The target is an RNA-binding protein from Eubacteriales.

Target sequence: MKQARCPQQQRKIQAGAAVKATQGHDRGRLYLVIERDADQVQLCDGAYRPVTKPKAKNIKHLVHVSDLIEASQLIADLNALSCEREKDIYIRRLLKQVAENEK

Starting binder sequence: QLYKVEPMAEYENAKGEIIINKKGRAALYLKAGDDYYQSNYMSPEEARKLAKKFIKIVKEKGITSPDEIAKVFEEVIQ

This is the structural model for those sequences.
């Protein structure tokens, strides 16, 4: 096992991660990180925040929950789906696994 | 499509891309071994400039391991 030598296997808030809000009106809500730029992320859950209306948050108001998919694969999968509804269904499917495990 | 993907570099155990979002901003992404690395978003022109710098340094140093490639990437995108 090479985790000490693998600089990006740590639990990070990055595209493809599931996170929960720790502050704000949406405290406790689960999101997929779609995109990260410095300390700001764009978040979707495929319902409350569809892919067309992502929520911007600072990473300091989030906690990492799970790594669902690699960022490059997320980008490829979202690009391969031709309509926004299919992208939202895909995001909901990814997040469903996390939500079920938390009960 | 949510993202435009421009190939940047491909090595035996590492692959880099420039990703352009709907706002027209670009980031460099690198998968090296099992890990990923990402720059902040910037103009596409600056991203292509940094991509060329990264490729040049990797070639000049003659490096091939994913850990060393990732180190160069992180230095370039600082």
């Amino acid at each position: 096992m090479k985790q000490a030598r693998c600089p990006q296997q740590q639990r990070k808030i990055q595209a493809g991660a599931a996170v929960k809000a720790t502050q704000g009106h949406d405290r406790g809500r689960l999101y997929l990180v779609i995109e990260r730029d410095a300390d700001q992320v764009q978040l979707c859950d495929g319902a409350y925040r569809p892919v067309t209306k992502p929520k911007a948050k600072n990473i300091k108001h989030l906690v990492h929950v799970s790594d669902l998919i690699e960022a490059s694969q997320l980008i490829a999968d979202l690009n391969a789906l031709s309509c926004e509804r299919e992208k939202d269904i895909y995001i909901r499917r990814l997040l469903k696994q996390v939500a079920e495990n938390e009960k | 499509q949510l993202y435009k993907v421009e190939p940047m570099a491909e090595y035996e155990n590492a692959k880099g891309e420039i990703i352009i979002n709907k706002k027209g901003r670009a980031a460099l992404y690198l998968k090296a071994g099992d890990d990923y690395y990402q720059s902040n978003y910037m103009s596409p022109e600056e991203a292509r400039k940094l991509a060329k710098k990264f490729i040049k340094i990797v070639k000049e140093k003659g490096i091939t391991s994913p850990d060393e490639i990732a180190k160069v990437f992180e230095e370039v995108i600082q």

All structures and binding outcomes here are computed predictions, not measurements.

The first variant puts arginine in place of the binder's Lys4, leucine in place of Pro7 and valine in place of Ile55. These positions, in the first strand and first helix, make no lasting contact with the target. The variant is predicted to bind worse, so the starting design remains the parent sequence. The binder shifts position, but the new residues form no lasting contacts either, leaving the loss unexplained.

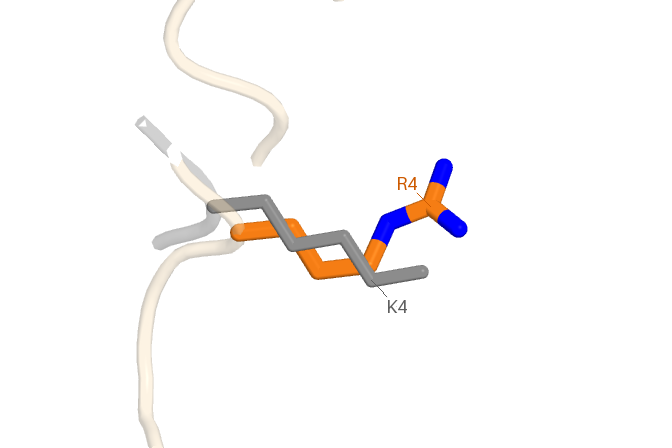
Arginine in place of Lys4, with old side chains gray, new ones orange and target residues blue, though none is near enough to appear here. These views use one predicted model apiece and draw its polar contacts as dashes; only those that persist from model to model count as bonds in the text.

Next come leucine in place of Asp34, histidine in place of Tyr36 and isoleucine in place of Asn40. Asp34 has no steady partner, Tyr36 on the fourth strand rests against target Glu70 and Ala71, and loop residue Asn40 hydrogen-bonds to the backbone of target Ala38. The calculation strongly disfavors this variant. No reliable complex emerges. Isoleucine's side chain cannot supply that hydrogen bond, which may contribute.

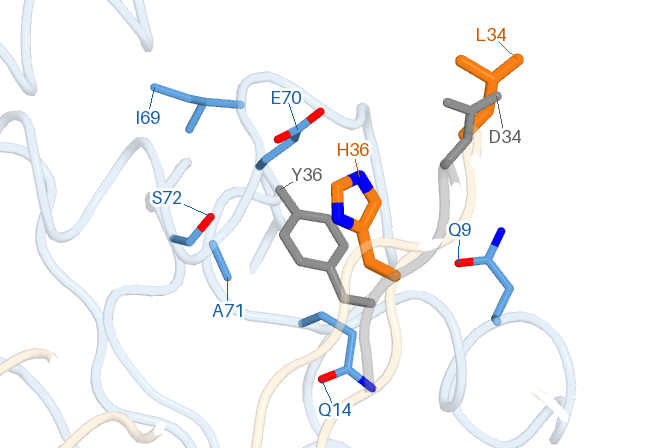
Histidine in place of Tyr36 and leucine in place of Asp34, near target Gln14, Glu70 and Ala71.

Three binder tyrosines change together: phenylalanine in place of Tyr29, glutamine in place of Tyr37 and histidine in place of Tyr41. Tyr29 touches target Ala71 and Ile75, Tyr37 touches target Pro7, and Tyr41 lies over target Glu35 and Asp37. Predicted binding is much weaker. The binder has no dependable placement, and the three effects cannot be separated.

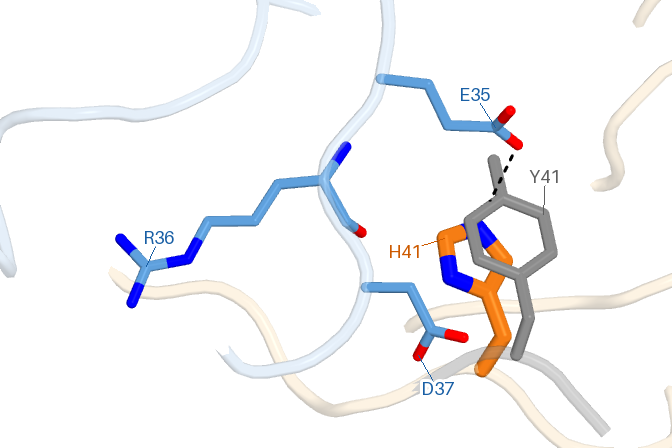
Histidine in place of Tyr41, beside target Glu35, Arg36 and Asp37.

Glycine in place of Gln1 accompanies glutamine in place of Tyr37 and arginine in place of Tyr41. Gln1 leans on target Asn79, Tyr37 meets target Pro7, and loop residue Tyr41 bonds through its backbone to target Asp37. This variant is expected to be a far weaker binder. Its position is uncertain. Arginine complements the nearby acids in charge, but may lack the flat packing surface a ring provides.

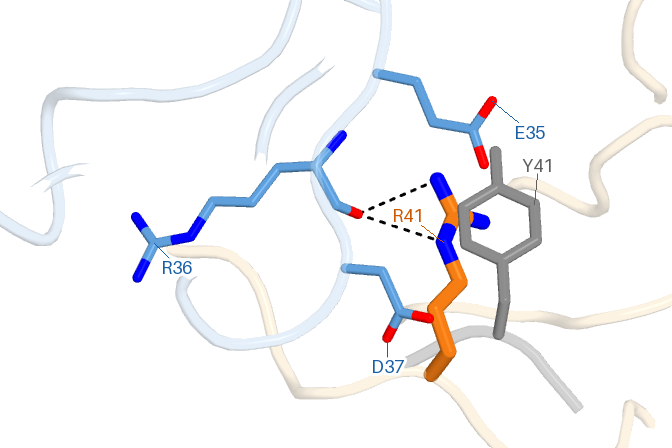
Arginine in place of Tyr41, beside target Glu35, Arg36 and Asp37.

Another variant has aspartate in place of Asn21, arginine in place of Lys31 and tryptophan in place of Tyr36. In the binder's sheet, Asn21 hydrogen-bonds to target Glu35, Lys31 forms a salt bridge with target Glu70, and Tyr36 contacts target Glu70 and Ala71. The modelled interaction gets much weaker. No trustworthy arrangement is found, though repulsion between the new aspartate and target Glu35 is a plausible factor.

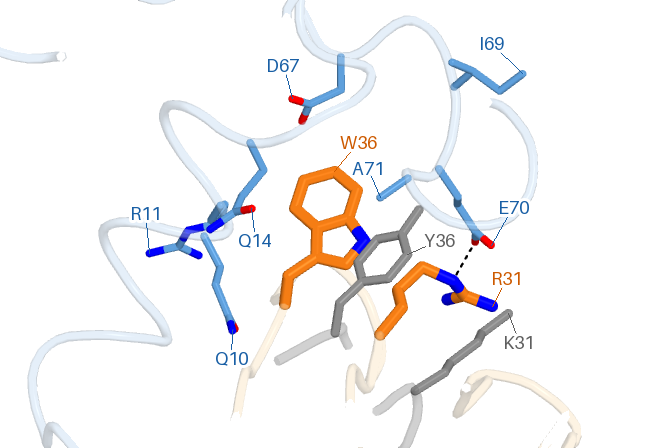
Tryptophan in place of Tyr36 and arginine in place of Lys31, near target Gln14, Glu70 and Ala71.

Leucine goes in place of Tyr3, glutamate in place of Asp35 and phenylalanine in place of Tyr37. Tyr3, in the N-terminal loop, hydrogen-bonds to target Glu35, lies against target Ile75 and bonds through its backbone to target Asn79. Asp35 grazes target Pro7 and Gln8, and Tyr37 touches that proline. The variant is predicted to bind far worse. Its contacts cannot be assigned, but leucine probably cannot match Tyr3's combination of ring packing and side-chain hydrogen bonding.

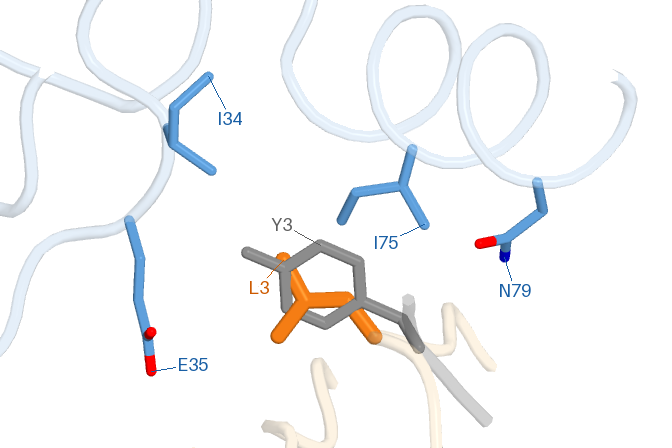
Leucine in place of Tyr3, among target Ile34, Glu35, Ile75 and Asn79.

The next replacements are arginine in place of Lys31, lysine in place of Tyr41 and glutamate in place of Asp67. Lys31 pairs with target Glu70, Tyr41 covers target Glu35 and Asp37, and Asp67 in the second helix has no regular target contact. The combination is heavily disfavored by the calculation. The complex is again ill defined, and losing the Tyr41 ring is a likelier cause than the two charge-preserving changes.

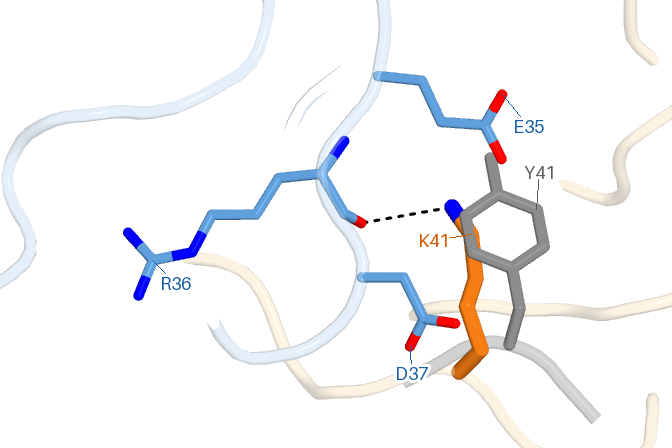
Lysine in place of Tyr41, beside target Glu35, Arg36 and Asp37.

Tyrosine in place of Leu2 comes with glutamine in place of Tyr37 and aspartate in place of Glu74. Leu2 sits against target Leu78 and Lys87, with a backbone hydrogen bond to target Asn79. Tyr37 touches target Pro7, and helical Glu74 has no steady partner. This variant is predicted to bind better and becomes the parent sequence, with all three replacements. Tyr2 keeps leucine's contacts, reaches target Ile34 and Val51, and hydrogen-bonds to the Val51 backbone. Gln37 and Asp74 make no lasting contacts, and binder Tyr29 loses touch with target Ala71. Tyrosine's longer reach and hydroxyl probably account for the gain, although that replacement is not isolated.

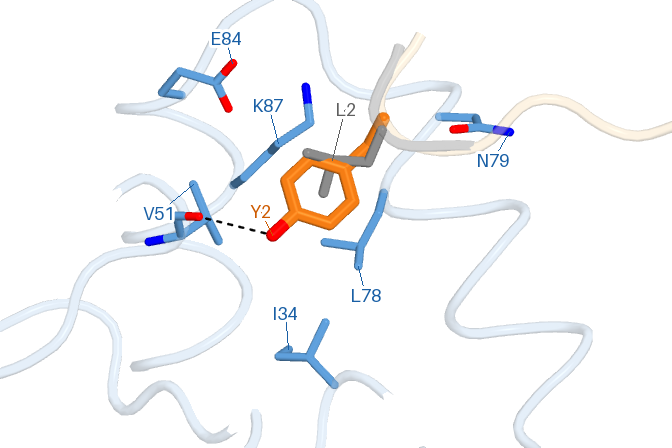
Tyrosine in place of Leu2, among target Ile34, Val51, Leu78 and Lys87.

The new parent sequence receives tyrosine in place of Gln1, asparagine in place of Tyr2 and aspartate in place of Asn21. Gln1 contacts target Asn79, Tyr2 occupies the site around target Val51 and Leu78, and Asn21 bonds to target Glu35. A much weaker binder is expected. No clear binding mode remains. Asparagine is probably too small and polar for the Tyr2 site, and aspartate would again face an acid.

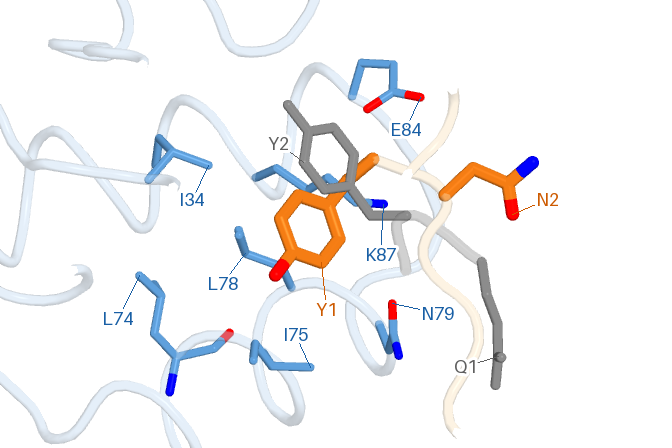
Tyrosine in place of Gln1 and asparagine in place of Tyr2, overlaid on the parent's pose near target Leu78, Asn79 and Lys87.

Around the end of the fourth strand, aspartate goes in place of Gln38, arginine in place of Asn40 and lysine in place of Tyr41. Gln38 and Asn40 hydrogen-bond to the target backbone at Arg36 and Ala38 respectively, while Tyr41 lies on target Glu35 and Asp37. The modelled interaction weakens greatly. The binder cannot be placed reliably. Added positive charge apparently does not compensate for disturbing this run of hydrogen bonds and packing.

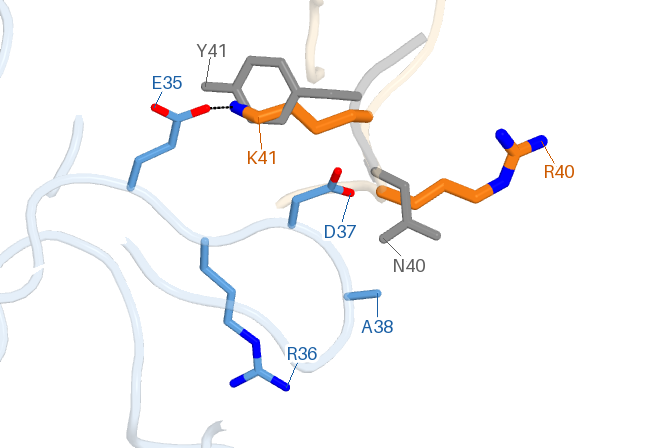
Lysine in place of Tyr41 and arginine in place of Asn40, along target Glu35 to Ala38.

Glutamine in place of Val5 joins phenylalanine in place of both Tyr29 and Tyr36, all in the sheet. Val5 only brushes target Ile75 and Asn79, Tyr29 contacts target Ile75, and Tyr36 now rests on target Gln14 and Ala71. The calculation favors this variant, and all three replacements enter the parent sequence. The binder shifts: Gln5 settles against target Ile75, Phe29 touches both Ala71 and Ile75, and Phe36 keeps tyrosine's partners. Binder Glu17 also gains a hydrogen bond to target Ser72. A closer fit along the target helix is the likely reason, with no single replacement clearly responsible.

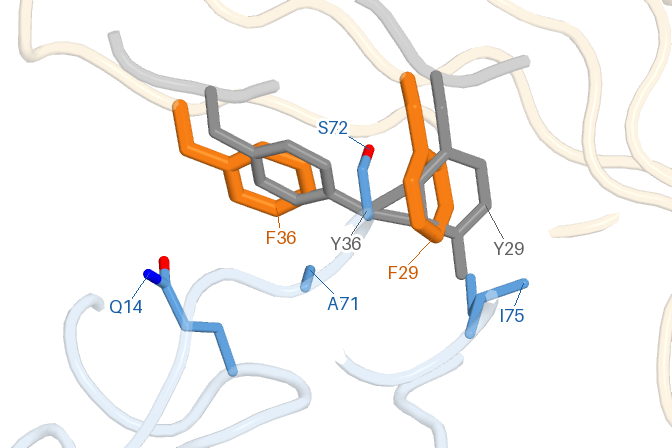
Phenylalanine in place of Tyr36 and Tyr29, facing target Gln14, Ala71, Ser72 and Ile75.

Arginine is then tried in place of Glu17, histidine in place of Asn21 and phenylalanine in place of Lys31. The outgoing residues make polar links to target Ser72, Glu35 and Glu70, respectively. The variant is predicted to bind much more weakly. There is no convincing complex to inspect, but phenylalanine cannot form the salt bridge, and both hydrogen bonds may suffer too.

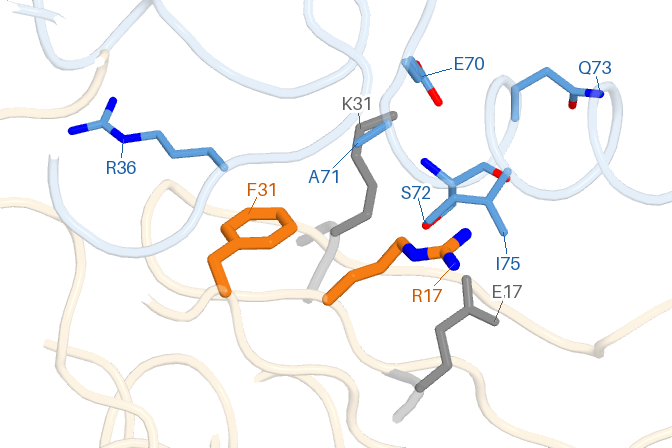
Arginine in place of Glu17 and phenylalanine in place of Lys31, overlaid on the parent's pose near target Glu70 and Ser72.

Another variant carries isoleucine in place of Gln5, tyrosine in place of Phe29 and arginine in place of Lys31. Gln5 and Phe29 share target Ile75, Phe29 also meets target Ala71, and Lys31 pairs with target Glu70. Predicted binding is about the same, and the parent sequence is kept. Despite a shift in position, Ile5 and Tyr29 preserve the packing, while Arg31 only skims Glu70. This suggests some latitude at binder positions 5 and 29, and that the salt bridge is dispensable here.

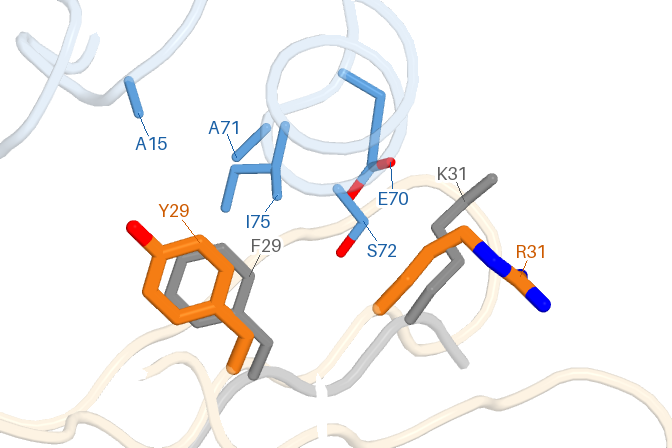
Tyrosine in place of Phe29 and arginine in place of Lys31, near target Glu70, Ala71 and Ile75.

Phenylalanine in place of Tyr2 is combined with valine in place of Gln5 and lysine in place of Asn40. Tyr2 and Asn40 hydrogen-bond to the target backbone at Val51 and Ala38, and Gln5 touches target Ile75. The modelled interaction is essentially unchanged, so the parent sequence stays. Phe2 loses the Val51 hydrogen bond but still meets target Val51, Leu78 and Lys87 and keeps the backbone bond to target Asn79. Val5 and Lys40 make only glancing contacts. The ring at position 2 therefore seems to matter more than its hydroxyl, and the Asn40 hydrogen bond appears optional.

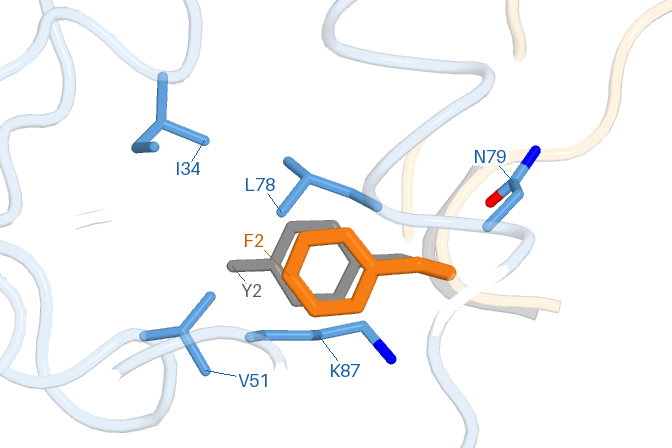
Phenylalanine in place of Tyr2, among target Val51, Leu78, Asn79 and Lys87.

Methionine goes in place of Glu17, leucine in place of Phe29 and tryptophan in place of Tyr41. Glu17 bonds to target Ser72, Phe29 covers target Ala71 and Ile75, and Tyr41 covers target Glu35 and Asp37. This set is strongly disfavored by the calculation. Its binding geometry is unresolved. Leucine may cover the helix less well than a ring, and tryptophan may be too bulky for the Tyr41 site.

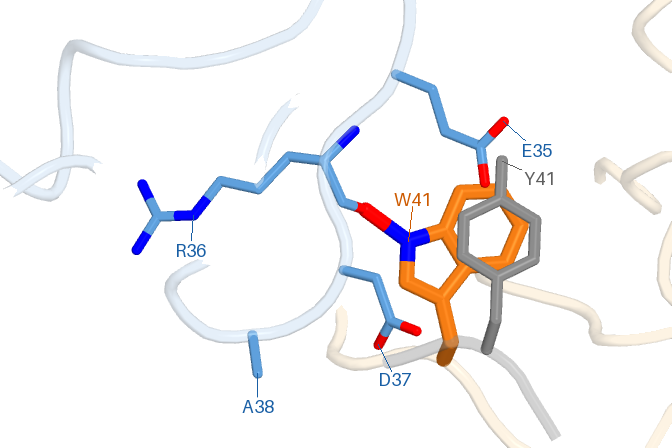
Tryptophan in place of Tyr41, along target Glu35 to Ala38.

Valine in place of both Ile19 and Asn40 comes with tyrosine in place of Lys31. Ile19 on the second strand presses against target Ile75, Asn40 bonds to target Ala38, and Lys31 pairs with target Glu70. Binding is predicted to be far worse. No dependable complex results. Since the salt bridge and the Asn40 bond can each be lost in other variants, the cause may be their joint loss, reduced packing on Ile75 or a poor fit of the new side chains.

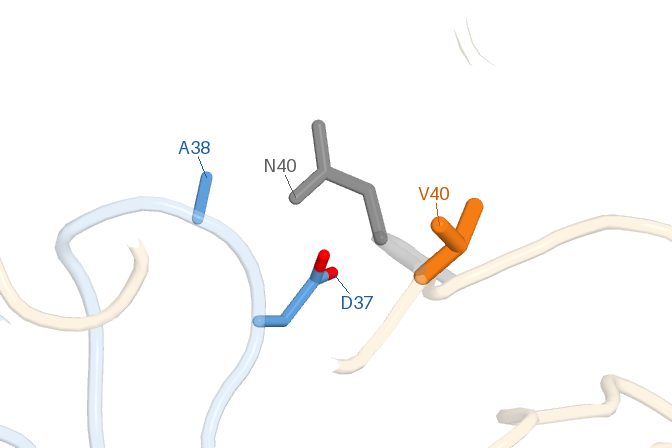
Valine in place of Asn40, overlaid on the parent's pose beside target Asp37 and Ala38.

Threonine goes in place of Gln1, glutamine in place of Tyr2 and serine in place of Glu17. Gln1 touches target Asn79, Tyr2 nestles among target Val51, Leu78 and Lys87, and Glu17 bonds to target Ser72. The variant is expected to be a much weaker binder. In the shifted complex, Thr1 and Ser17 have no lasting contacts, Gln2 engages only target Asn79, and binder Phe29 leaves target Ile75. Emptying the aromatic site and loosening contact with the helix probably both contribute.

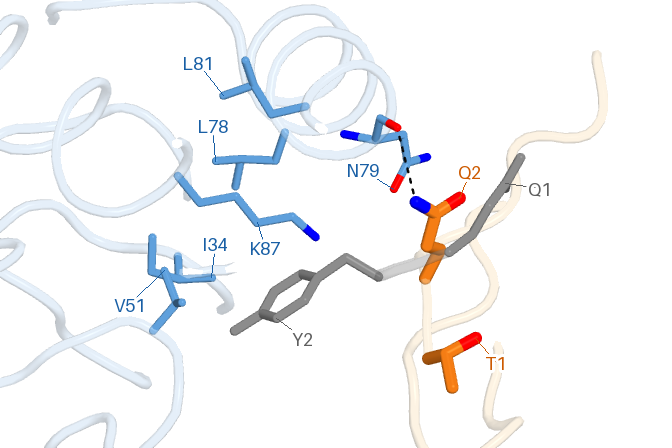
Glutamine in place of Tyr2 and threonine in place of Gln1, near target Val51, Leu78, Asn79 and Lys87.

The best design is the parent sequence carrying Tyr2, Gln5, Phe29, Phe36, Gln37 and Asp74. It is predicted to bind far more tightly than the starting design, and its interface is modelled with confidence.

Final binder sequence: QYYKQEPMAEYENAKGEIIINKKGRAALFLKAGDDFQQSNYMSPEEARKLAKKFIKIVKEKGITSPDEIAKVFDEVIQ

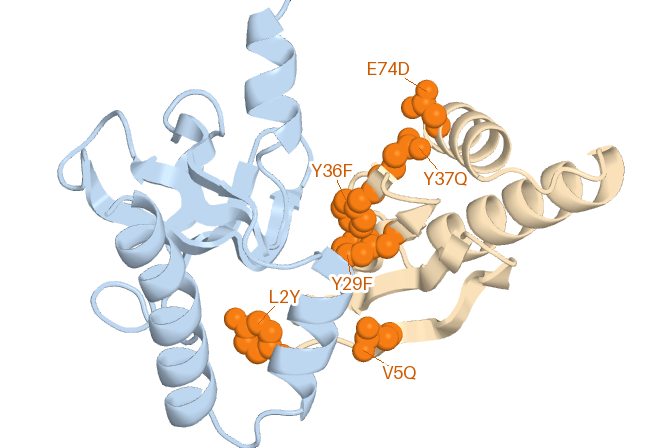
The final complex, with the target pale blue, the binder pale orange and side chains that differ from the start as orange spheres.

For this target, the predictions favor an aromatic ring at binder position 2, either tyrosine or phenylalanine, against target Val51, Leu78 and Lys87. Beside it, Tyr3 spans target Ile34, Glu35 and Ile75, and the backbone at both positions bonds to target Asn79. The target helix at Ala71 and Ile75 suits a largely nonpolar binder face of Ile19, Phe36 and phenylalanine or tyrosine at 29, with some freedom at position 5. Glu17 adds a hydrogen bond to target Ser72. Along target Glu35 to Ala38, the favored designs keep the neutral amides Asn21 and Gln38 for hydrogen bonding and Tyr41 for packing. The bonds made by binder Lys31 and Asn40 appear less essential.

The predictions argue against asparagine or glutamine at position 2, leucine at 3, an acid at 21 facing target Glu35, and histidine, tryptophan or a positive side chain in place of Tyr41. Each of these preferences is inferred from replacements made in groups.